The starting design was a 71-residue minibinder directed against the antitoxin HigA.

Target sequence: MKSQTLDALDALMTDDELAQAKAKAESMLFELNLAEFRRIVQKSQTEVADIMGVKQPTVANLEKNGKDVKLLSLKRYIEALGGKLRLDVELPDGTHRGLDI

Starting binder sequence: SEPRFDETTEPLPGGRQRVRYVVESPDRDPLSQLERFAVALVGRAMADAPDAELRLRLAGHRLIVDYERPV

The predicted pose of the binder on its target:
């Protein structure tokens, strides 16, 4: 077992390696977060599918590929969990604008 | 203090091993801190085993990345 600082890892990566790691990590985290939201509210994929009016494999696929789904599909998934999806857009002047979808 | 991660290896049958990286998330940490930790651990795993299938898990306050590789 070894213990190391996380900052030391960033210093070891080239810009290309860091970009690839970011892309991979973002995809894995998005999938993890969607499944975690469902577990927090204690619903099965089948229960969510029933609320959405779809079959269970549709929910499983949405959770796996969530960054690439249609925004409306993600909104319906979050609403089936009892949540609310908000979009936050940061403009070039640093201000933020909310979007209702 | 700086966040730290632990690396462990576990022997597997067939001349393989499982590598596991673990970081303790701070209490109440928002998703942005998890993203930073995940990027660092996934990057380490990709550098060590570019072809390995990685697993990312959250267990309580621990973020875990593991994969299998040949010894």
């Amino acid at each position: 077992m070894k213990s190391q600082t996380l900052d030391a890892l960033d210093a070891l990566m080239t810009d290309d390696e860091l970009a690839q790691a970011k892309a991979k990590a973002e995809s894995m985290l998005f999938e993890l977060n969607l499944a975690e939201f469902r577990r927090i509210v204690q619903k099965s994929q089948t229960e969510v599918a029933d609320i959405m009016g779809v079959k269970q494999p549709t929910v499983a696929n949405l959770e796996k590929n969530g960054k690439d789904v249609k925004l409306l599909s993600l909104k319906r998934y979050i609403e089936a969990l009892g949540g609310k999806l908000r979009l936050d857009v940061e403009l070039p002047d640093g201000t933020h604008r909310g979007l209702d979808i | 203090s700086e966040p730290r991660f632990d690396e462990t290896t576990e022997p597997l049958p067939g001349g393989r091993q499982r590598v596991r990286y673990v970081v303790e998330s701070p209490d109440r940490d928002p998703l942005s801190q998890l993203e930073r930790f995940a990027v660092a651990l996934v990057g380490r795993a990709m550098a060590d085993a570019p072809d390995a299938e990685l697993r990312l898990r959250l267990a309580g306050h621990r973020l875990i990345v593991d994969y299998e590789r040949p010894v």

The binder's first strand paired with the target's N-terminal strand, with backbone hydrogen bonds joining binder P3, F5 and E7 to target L6, Q4 and K2. Its helix lay against target L6 and L9 on one side and the helical stretch from Q20 to L29 on the other, while its third strand reached target M28, L29 and L32. Each new design was made from, and compared with, the best so far, termed the incumbent. All structures and effects on binding were computed, and none was tested by experiment.

The first design combined D6->T and A40->M. Binder D6, on the first strand, had touched target M1 and hydrogen-bonded to S3, while A40, on the helix, only grazed target L6, L9 and D10. This variant was predicted to bind about as well as the starting design, which remained the incumbent. The methionine packed against target L6, L9 and M13, but the threonine lacked the bond to S3, and binder P3 lost its backbone bond to target L6. Gains and losses may have cancelled.

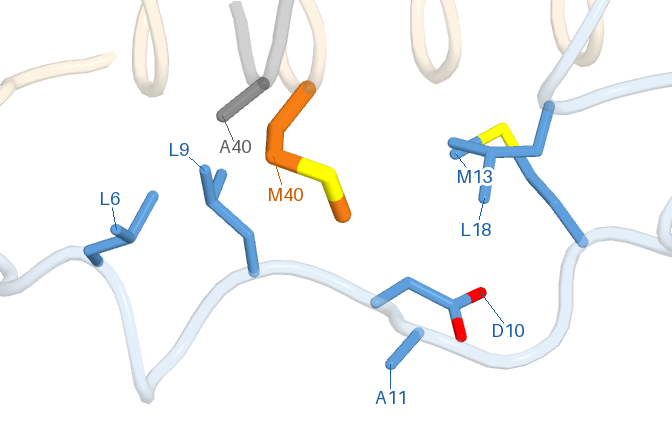
A40->M beside target L6, L9, D10 and M13, with the old side chain gray, the new one orange and the target's residues blue. Here and below, any dashes link polar atoms that lie close in one sampled model; the text goes by what most predictions agree on, which may be fewer bonds.

The change A40->L was then made alone, replacing the same loosely fitting alanine. Predicted affinity rose, and this design became the incumbent. The leucine rested against target L6, D10 and M13, and binder R36 gained a salt bridge to target D10. Leucine probably filled a largely hydrophobic space that alanine had left open, without disturbing the strand pairing.

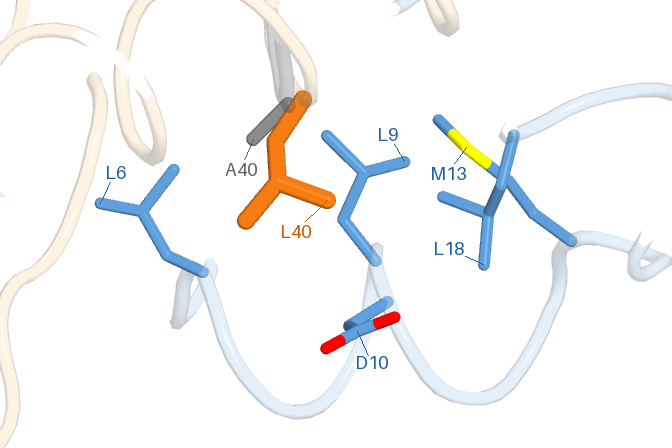
A40->L among target L6, L9, D10 and M13.

The change F5->Y added a hydroxyl to a first-strand ring that lay against target Q4, T5, L6 and L9. It left computed affinity essentially as it was and was not retained. The tyrosine kept the backbone pairing and added hydrogen bonds to target S3 and Q4, but no longer touched T5. The new bonds may only have repaid the cost of taking polar groups out of water.

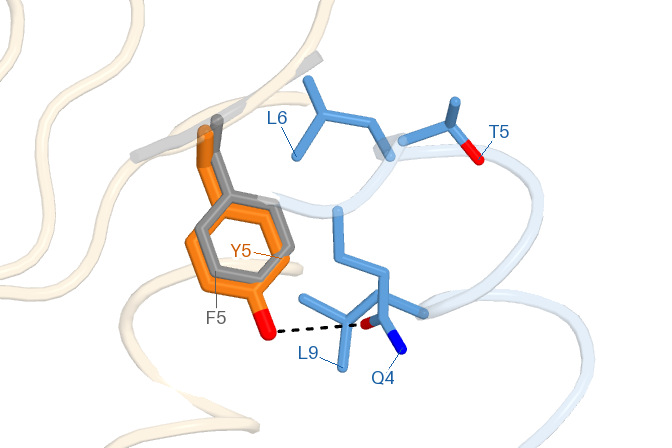
F5->Y beside target Q4, T5, L6 and L9.

With L40->I, the binder leucine touching target L6, D10 and M13 was exchanged for its isomer. The modelled effect was unfavorable, and leucine stayed. Isoleucine reached target L6, L9 and D10 but missed M13. Its branch next to the backbone probably suited both the helix and this space less well.

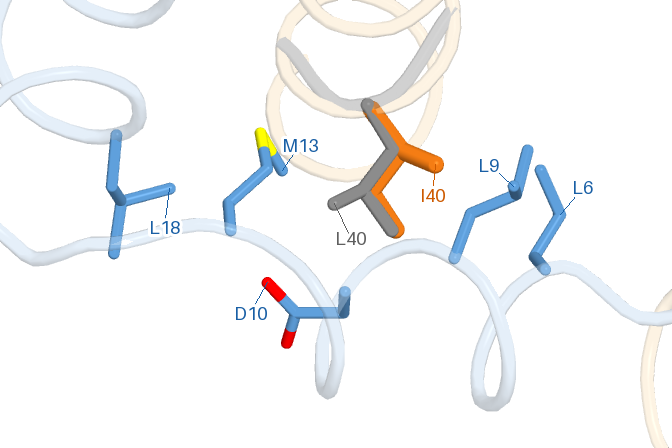
L40->I among target L6, L9, D10 and M13.

The change R4->N shortened a first-strand residue that had touched target Q4 and T5 and hydrogen-bonded to both the backbone and side chain of S3. The predicted interaction was undermined, so arginine was kept. Asparagine preserved these contacts except the bond to the S3 backbone, suggesting that arginine's reach helped fasten the strands together.

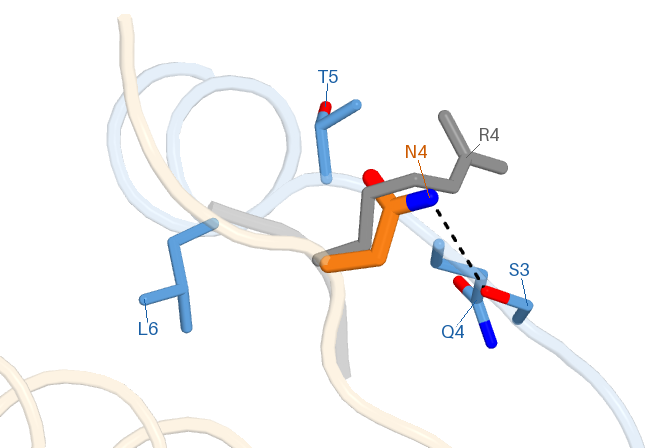
R4->N beside target S3, Q4 and T5.

The next design paired F5->Q with L40->V, altering the binder ring against target Q4, T5, L6 and L9 and the leucine against L6, D10 and M13. The pair was a large loss for predicted binding and was discarded. The binder could not be placed reliably, so no new contacts could be read. Removing hydrophobic bulk twice around target L6 was a plausible cause, although neither change was isolated.

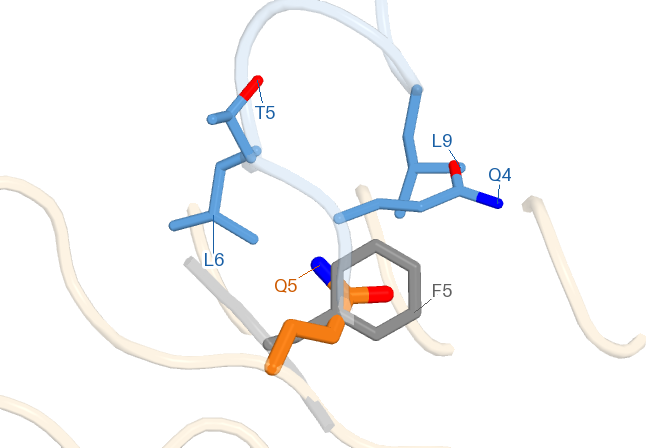
F5->Q with target Q4, T5, L6 and L9.

The changes E7->H and M46->R were also made together. Binder E7 had paired with target K2, and M46, on the helix, had lain against target Q20, A21 and K24. This variant was predicted to bind far worse, and the incumbent stood. Again, no dependable arrangement of the complex emerged. Removing an acid near one target lysine and adding a base near another may both have been costly.

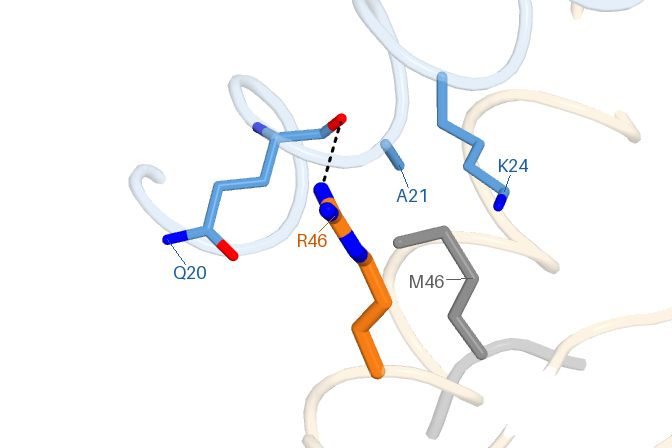
M46->R with target Q20, A21 and K24.

Through V42->N, a polar amide replaced a binder helix valine that had touched target K24 and A25. Computed affinity fell, and valine was retained. The asparagine only brushed target A21, K24, A25 and M28, whose mostly hydrocarbon surface presumably offered it little in exchange for lost water.

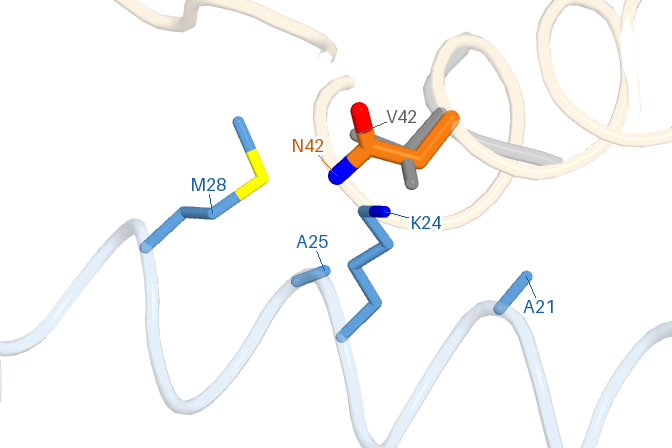
V42->N facing target A21, K24, A25 and M28.

On the binder's third strand, L56->M and L58->Y replaced leucines that had touched target M28 and L29, and target L32, respectively. The pair improved predicted affinity and was carried forward. The methionine spanned all three of those residues, while the tyrosine lay against target L32 and E36 and hydrogen-bonded to N33. Binder R28 also gained a salt bridge to target E36. The longer side chains appeared to extend the interface along the target helix, though their shares could not be separated.

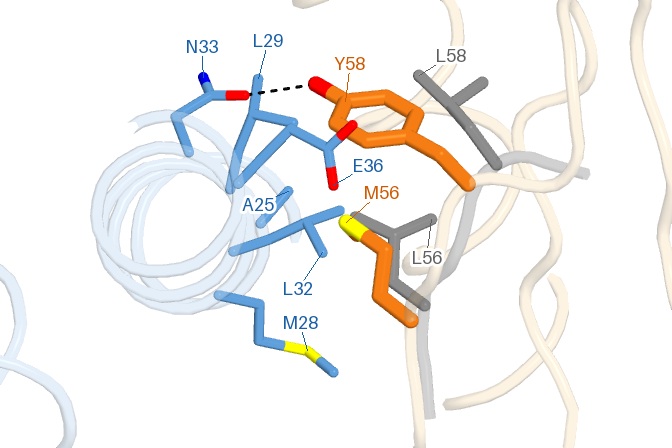
L56->M and L58->Y along target M28, L29, L32, N33 and E36.

The change A47->R placed a long, charged side chain at a binder helix position with no consistent target contact. Its computed effect was unfavorable, and it was dropped. The arginine formed a salt bridge with target E17 and a hydrogen bond to the backbone of L12, but binder P3 lost both its backbone bond and its packing with target L6. Reaching the new partners may have pulled the binder's N-terminal segment out of place.

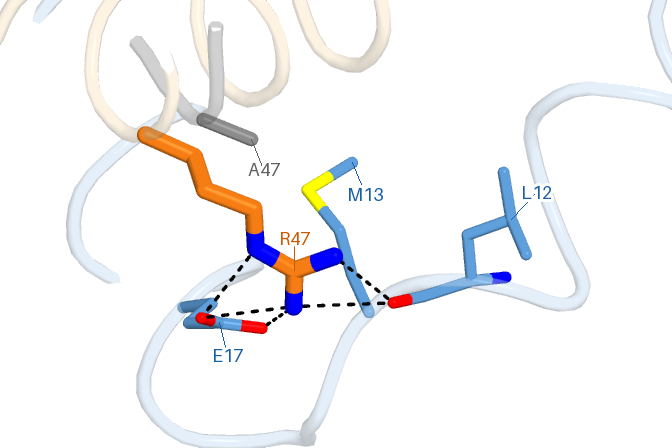
A47->R near target L12, M13 and E17.

The changes F5->Y and A47->R were then combined, revisiting the ring against target Q4, T5, L6 and L9 and the unengaged alanine. Together they weakened the modelled interaction, and neither was kept. The arginine again reached target L12 and E17, and the tyrosine bonded to Q4, but binder positions 3 and 5 both lost their packing on target L6. The single changes pointed to arginine as the likelier liability.

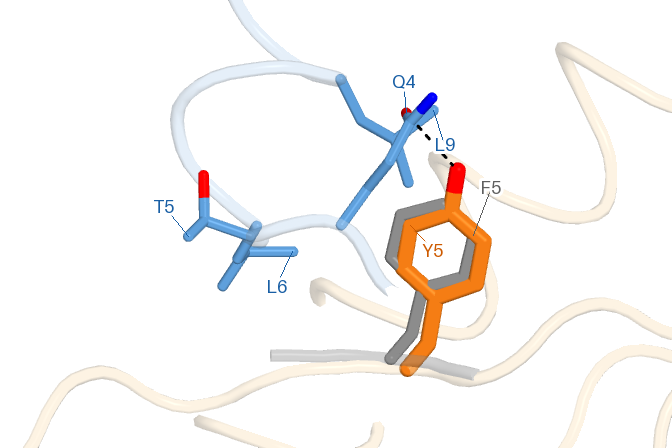
F5->Y next to target Q4, T5, L6 and L9.

Another design joined V22->A, at a second-strand position without steady target contact, to R44->K, at a helix position touching target L9. The pair was a gain for predicted binding and gave a new incumbent. The alanine remained clear of the target and the lysine still touched L9, while a little packing was lost elsewhere. The contacts did not explain the gain, and neither change could be credited alone.

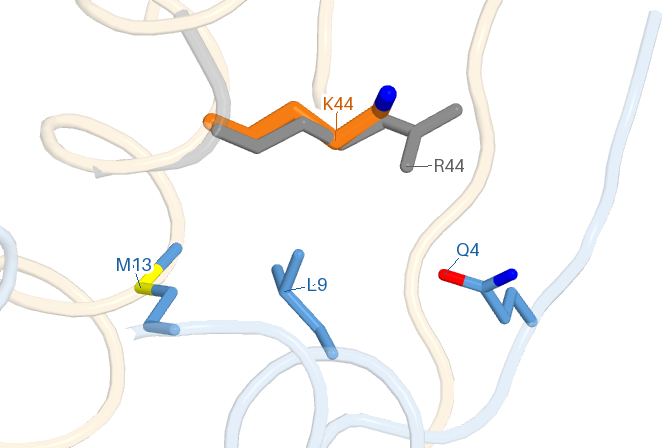
R44->K near target Q4, L9 and M13.

The changes T8->Y and L63->Y put aromatic rings on the binder's first and fourth strands, where threonine had touched target M1 and leucine had scarcely reached target L32. This variant was predicted to bind far worse and was set aside. Each tyrosine merely repeated its predecessor's contact, while binder Y58 lost its hold on target L32 and N33. Crowding by the ring at position 63 was one possible, unisolated cause.

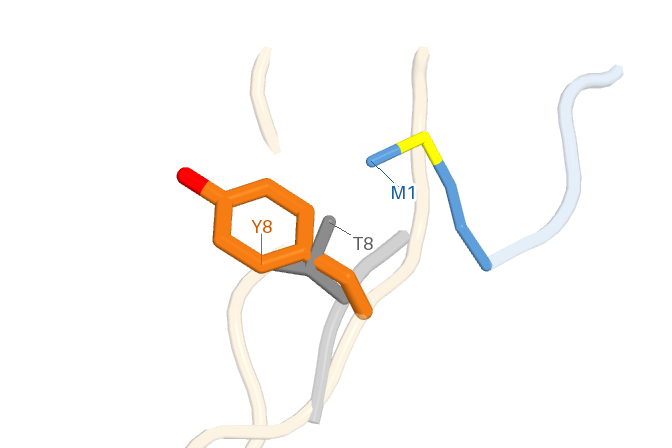
T8->Y beside target M1.

The binder was next modified through P3->S and V39->A. The loop proline had bonded to and touched target L6, and the helix valine had covered target A21, K22 and A25. Expected affinity held roughly steady, and the incumbent was unchanged. Serine kept both contacts with L6, consistent with a role resting mainly on the backbone. Alanine touched only target K22, a loss perhaps offset by new packing of binder L40 against target L9 and M13.

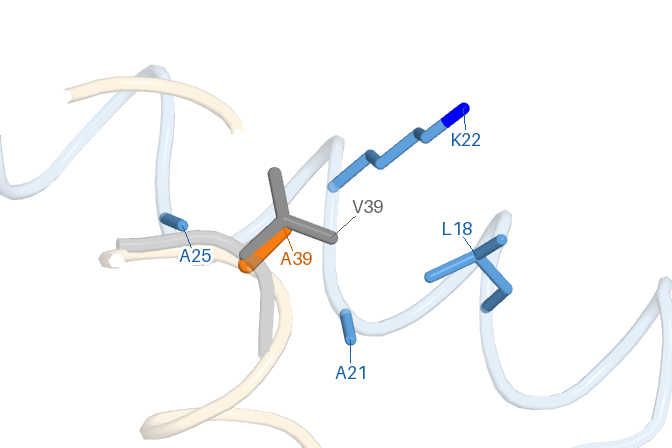
V39->A facing target L18, A21, K22 and A25.

The changes E7->D and L54->P altered the binder residue paired with target K2 and a loop leucine lying on target K24 and M28. The predicted effect was strongly unfavorable, and both were rejected. Aspartate lost the pairing and only skimmed target Q4, while proline kept K24 but lost M28. Since charge was conserved, disrupted strand pairing, reduced loop packing or both seemed responsible.

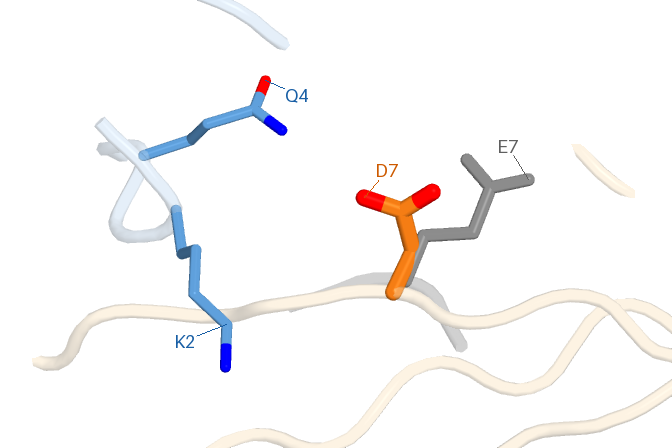
E7->D near target K2 and Q4.

In the design with E7->F and E35->A, the same partner of target K2 was replaced along with a helix glutamate that formed a salt bridge to target K22 but sat near the like-charged E26. The computed interaction was undermined, and both glutamates stayed. Phenylalanine kept the backbone bond to K2 without packing on it, and alanine hardly reached target L29. Binder R28 and R36 also lost their salt bridges, so lost charge pairing probably outweighed new packing by binder P30 and L31.

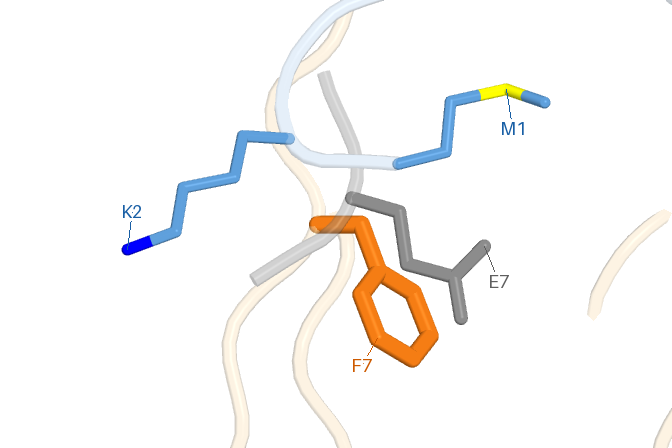
E7->F beside target M1 and K2.

The change R28->M removed the charge from the binder loop residue that formed a salt bridge with target E36. It was a loss for predicted binding and was not adopted. The methionine settled against target L32, N33 and E36, while binder Y58 lost its contacts with L32 and N33. It apparently gave up an ion pair only to compete with the tyrosine for the same surface.

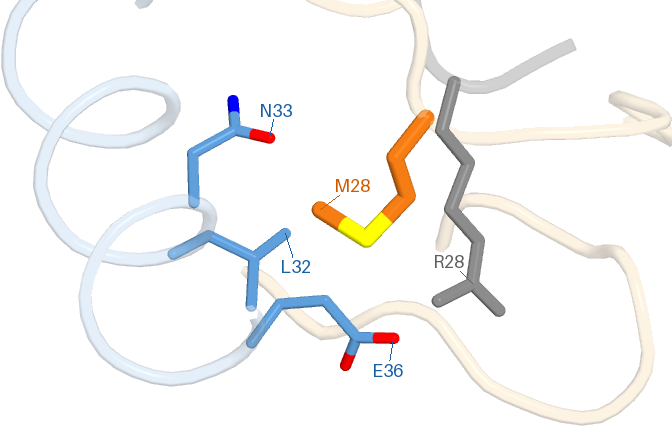
R28->M near target L32, N33 and E36.

The change Y58->R replaced the third-strand tyrosine that lay against target L32 and E36 and bonded to N33. This variant was predicted to bind worse, and tyrosine was retained. Arginine touched only L32 and formed no salt bridge with the nearby E36, suggesting that a rigid ring with a hydroxyl fitted this site better than a flexible cation.

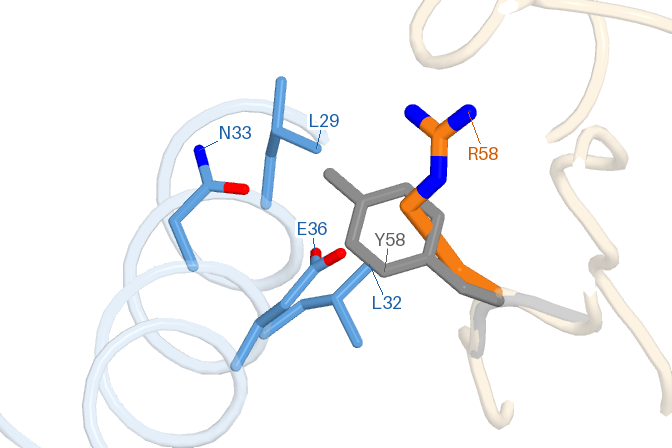
Y58->R beside target L29, L32, N33 and E36.

The best design overall therefore carried V22->A, A40->L, R44->K, L56->M and L58->Y. Its interface was modelled with confidence, and it was predicted to bind far better than the starting design.

Final binder sequence: SEPRFDETTEPLPGGRQRVRYAVESPDRDPLSQLERFAVLLVGKAMADAPDAELRMRYAGHRLIVDYERPV

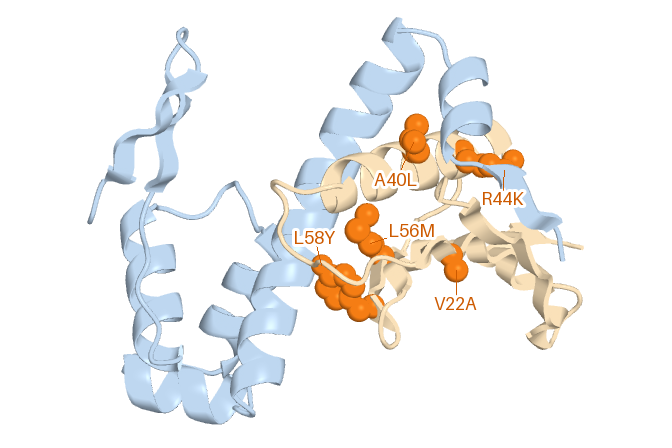
The whole final complex, with the target pale blue, the binder pale orange and side chains that differ from the start shown as orange spheres.

Taken together, the predictions favored a binder that paired with the target's N-terminal strand and gripped its helical regions. The pairing ran through binder positions 3, 5 and 7, supported by arginine at 4 and an aromatic ring at 5. Every design that replaced binder E7 fared worse, though always alongside a second change. On the binder helix, the predictions favored leucine at 40 against target L6 and D10, and nonpolar valine at 42 against K24 and A25, with binder M46 and L54 adding nearby packing. Farther along, they favored methionine at 56 together with tyrosine at 58 over target M28 to E36, and arginine at 28 opposite E36. Alanine at 22 and lysine at 44 helped as a pair, for reasons that remained unclear. The predictions argued against beta-branched side chains at 40, a polar amide at 42, arginine at 47 or 58, and paired tyrosines at 8 and 63, and more generally against new contacts gained at the expense of the hold on target L6 or on L32 and N33.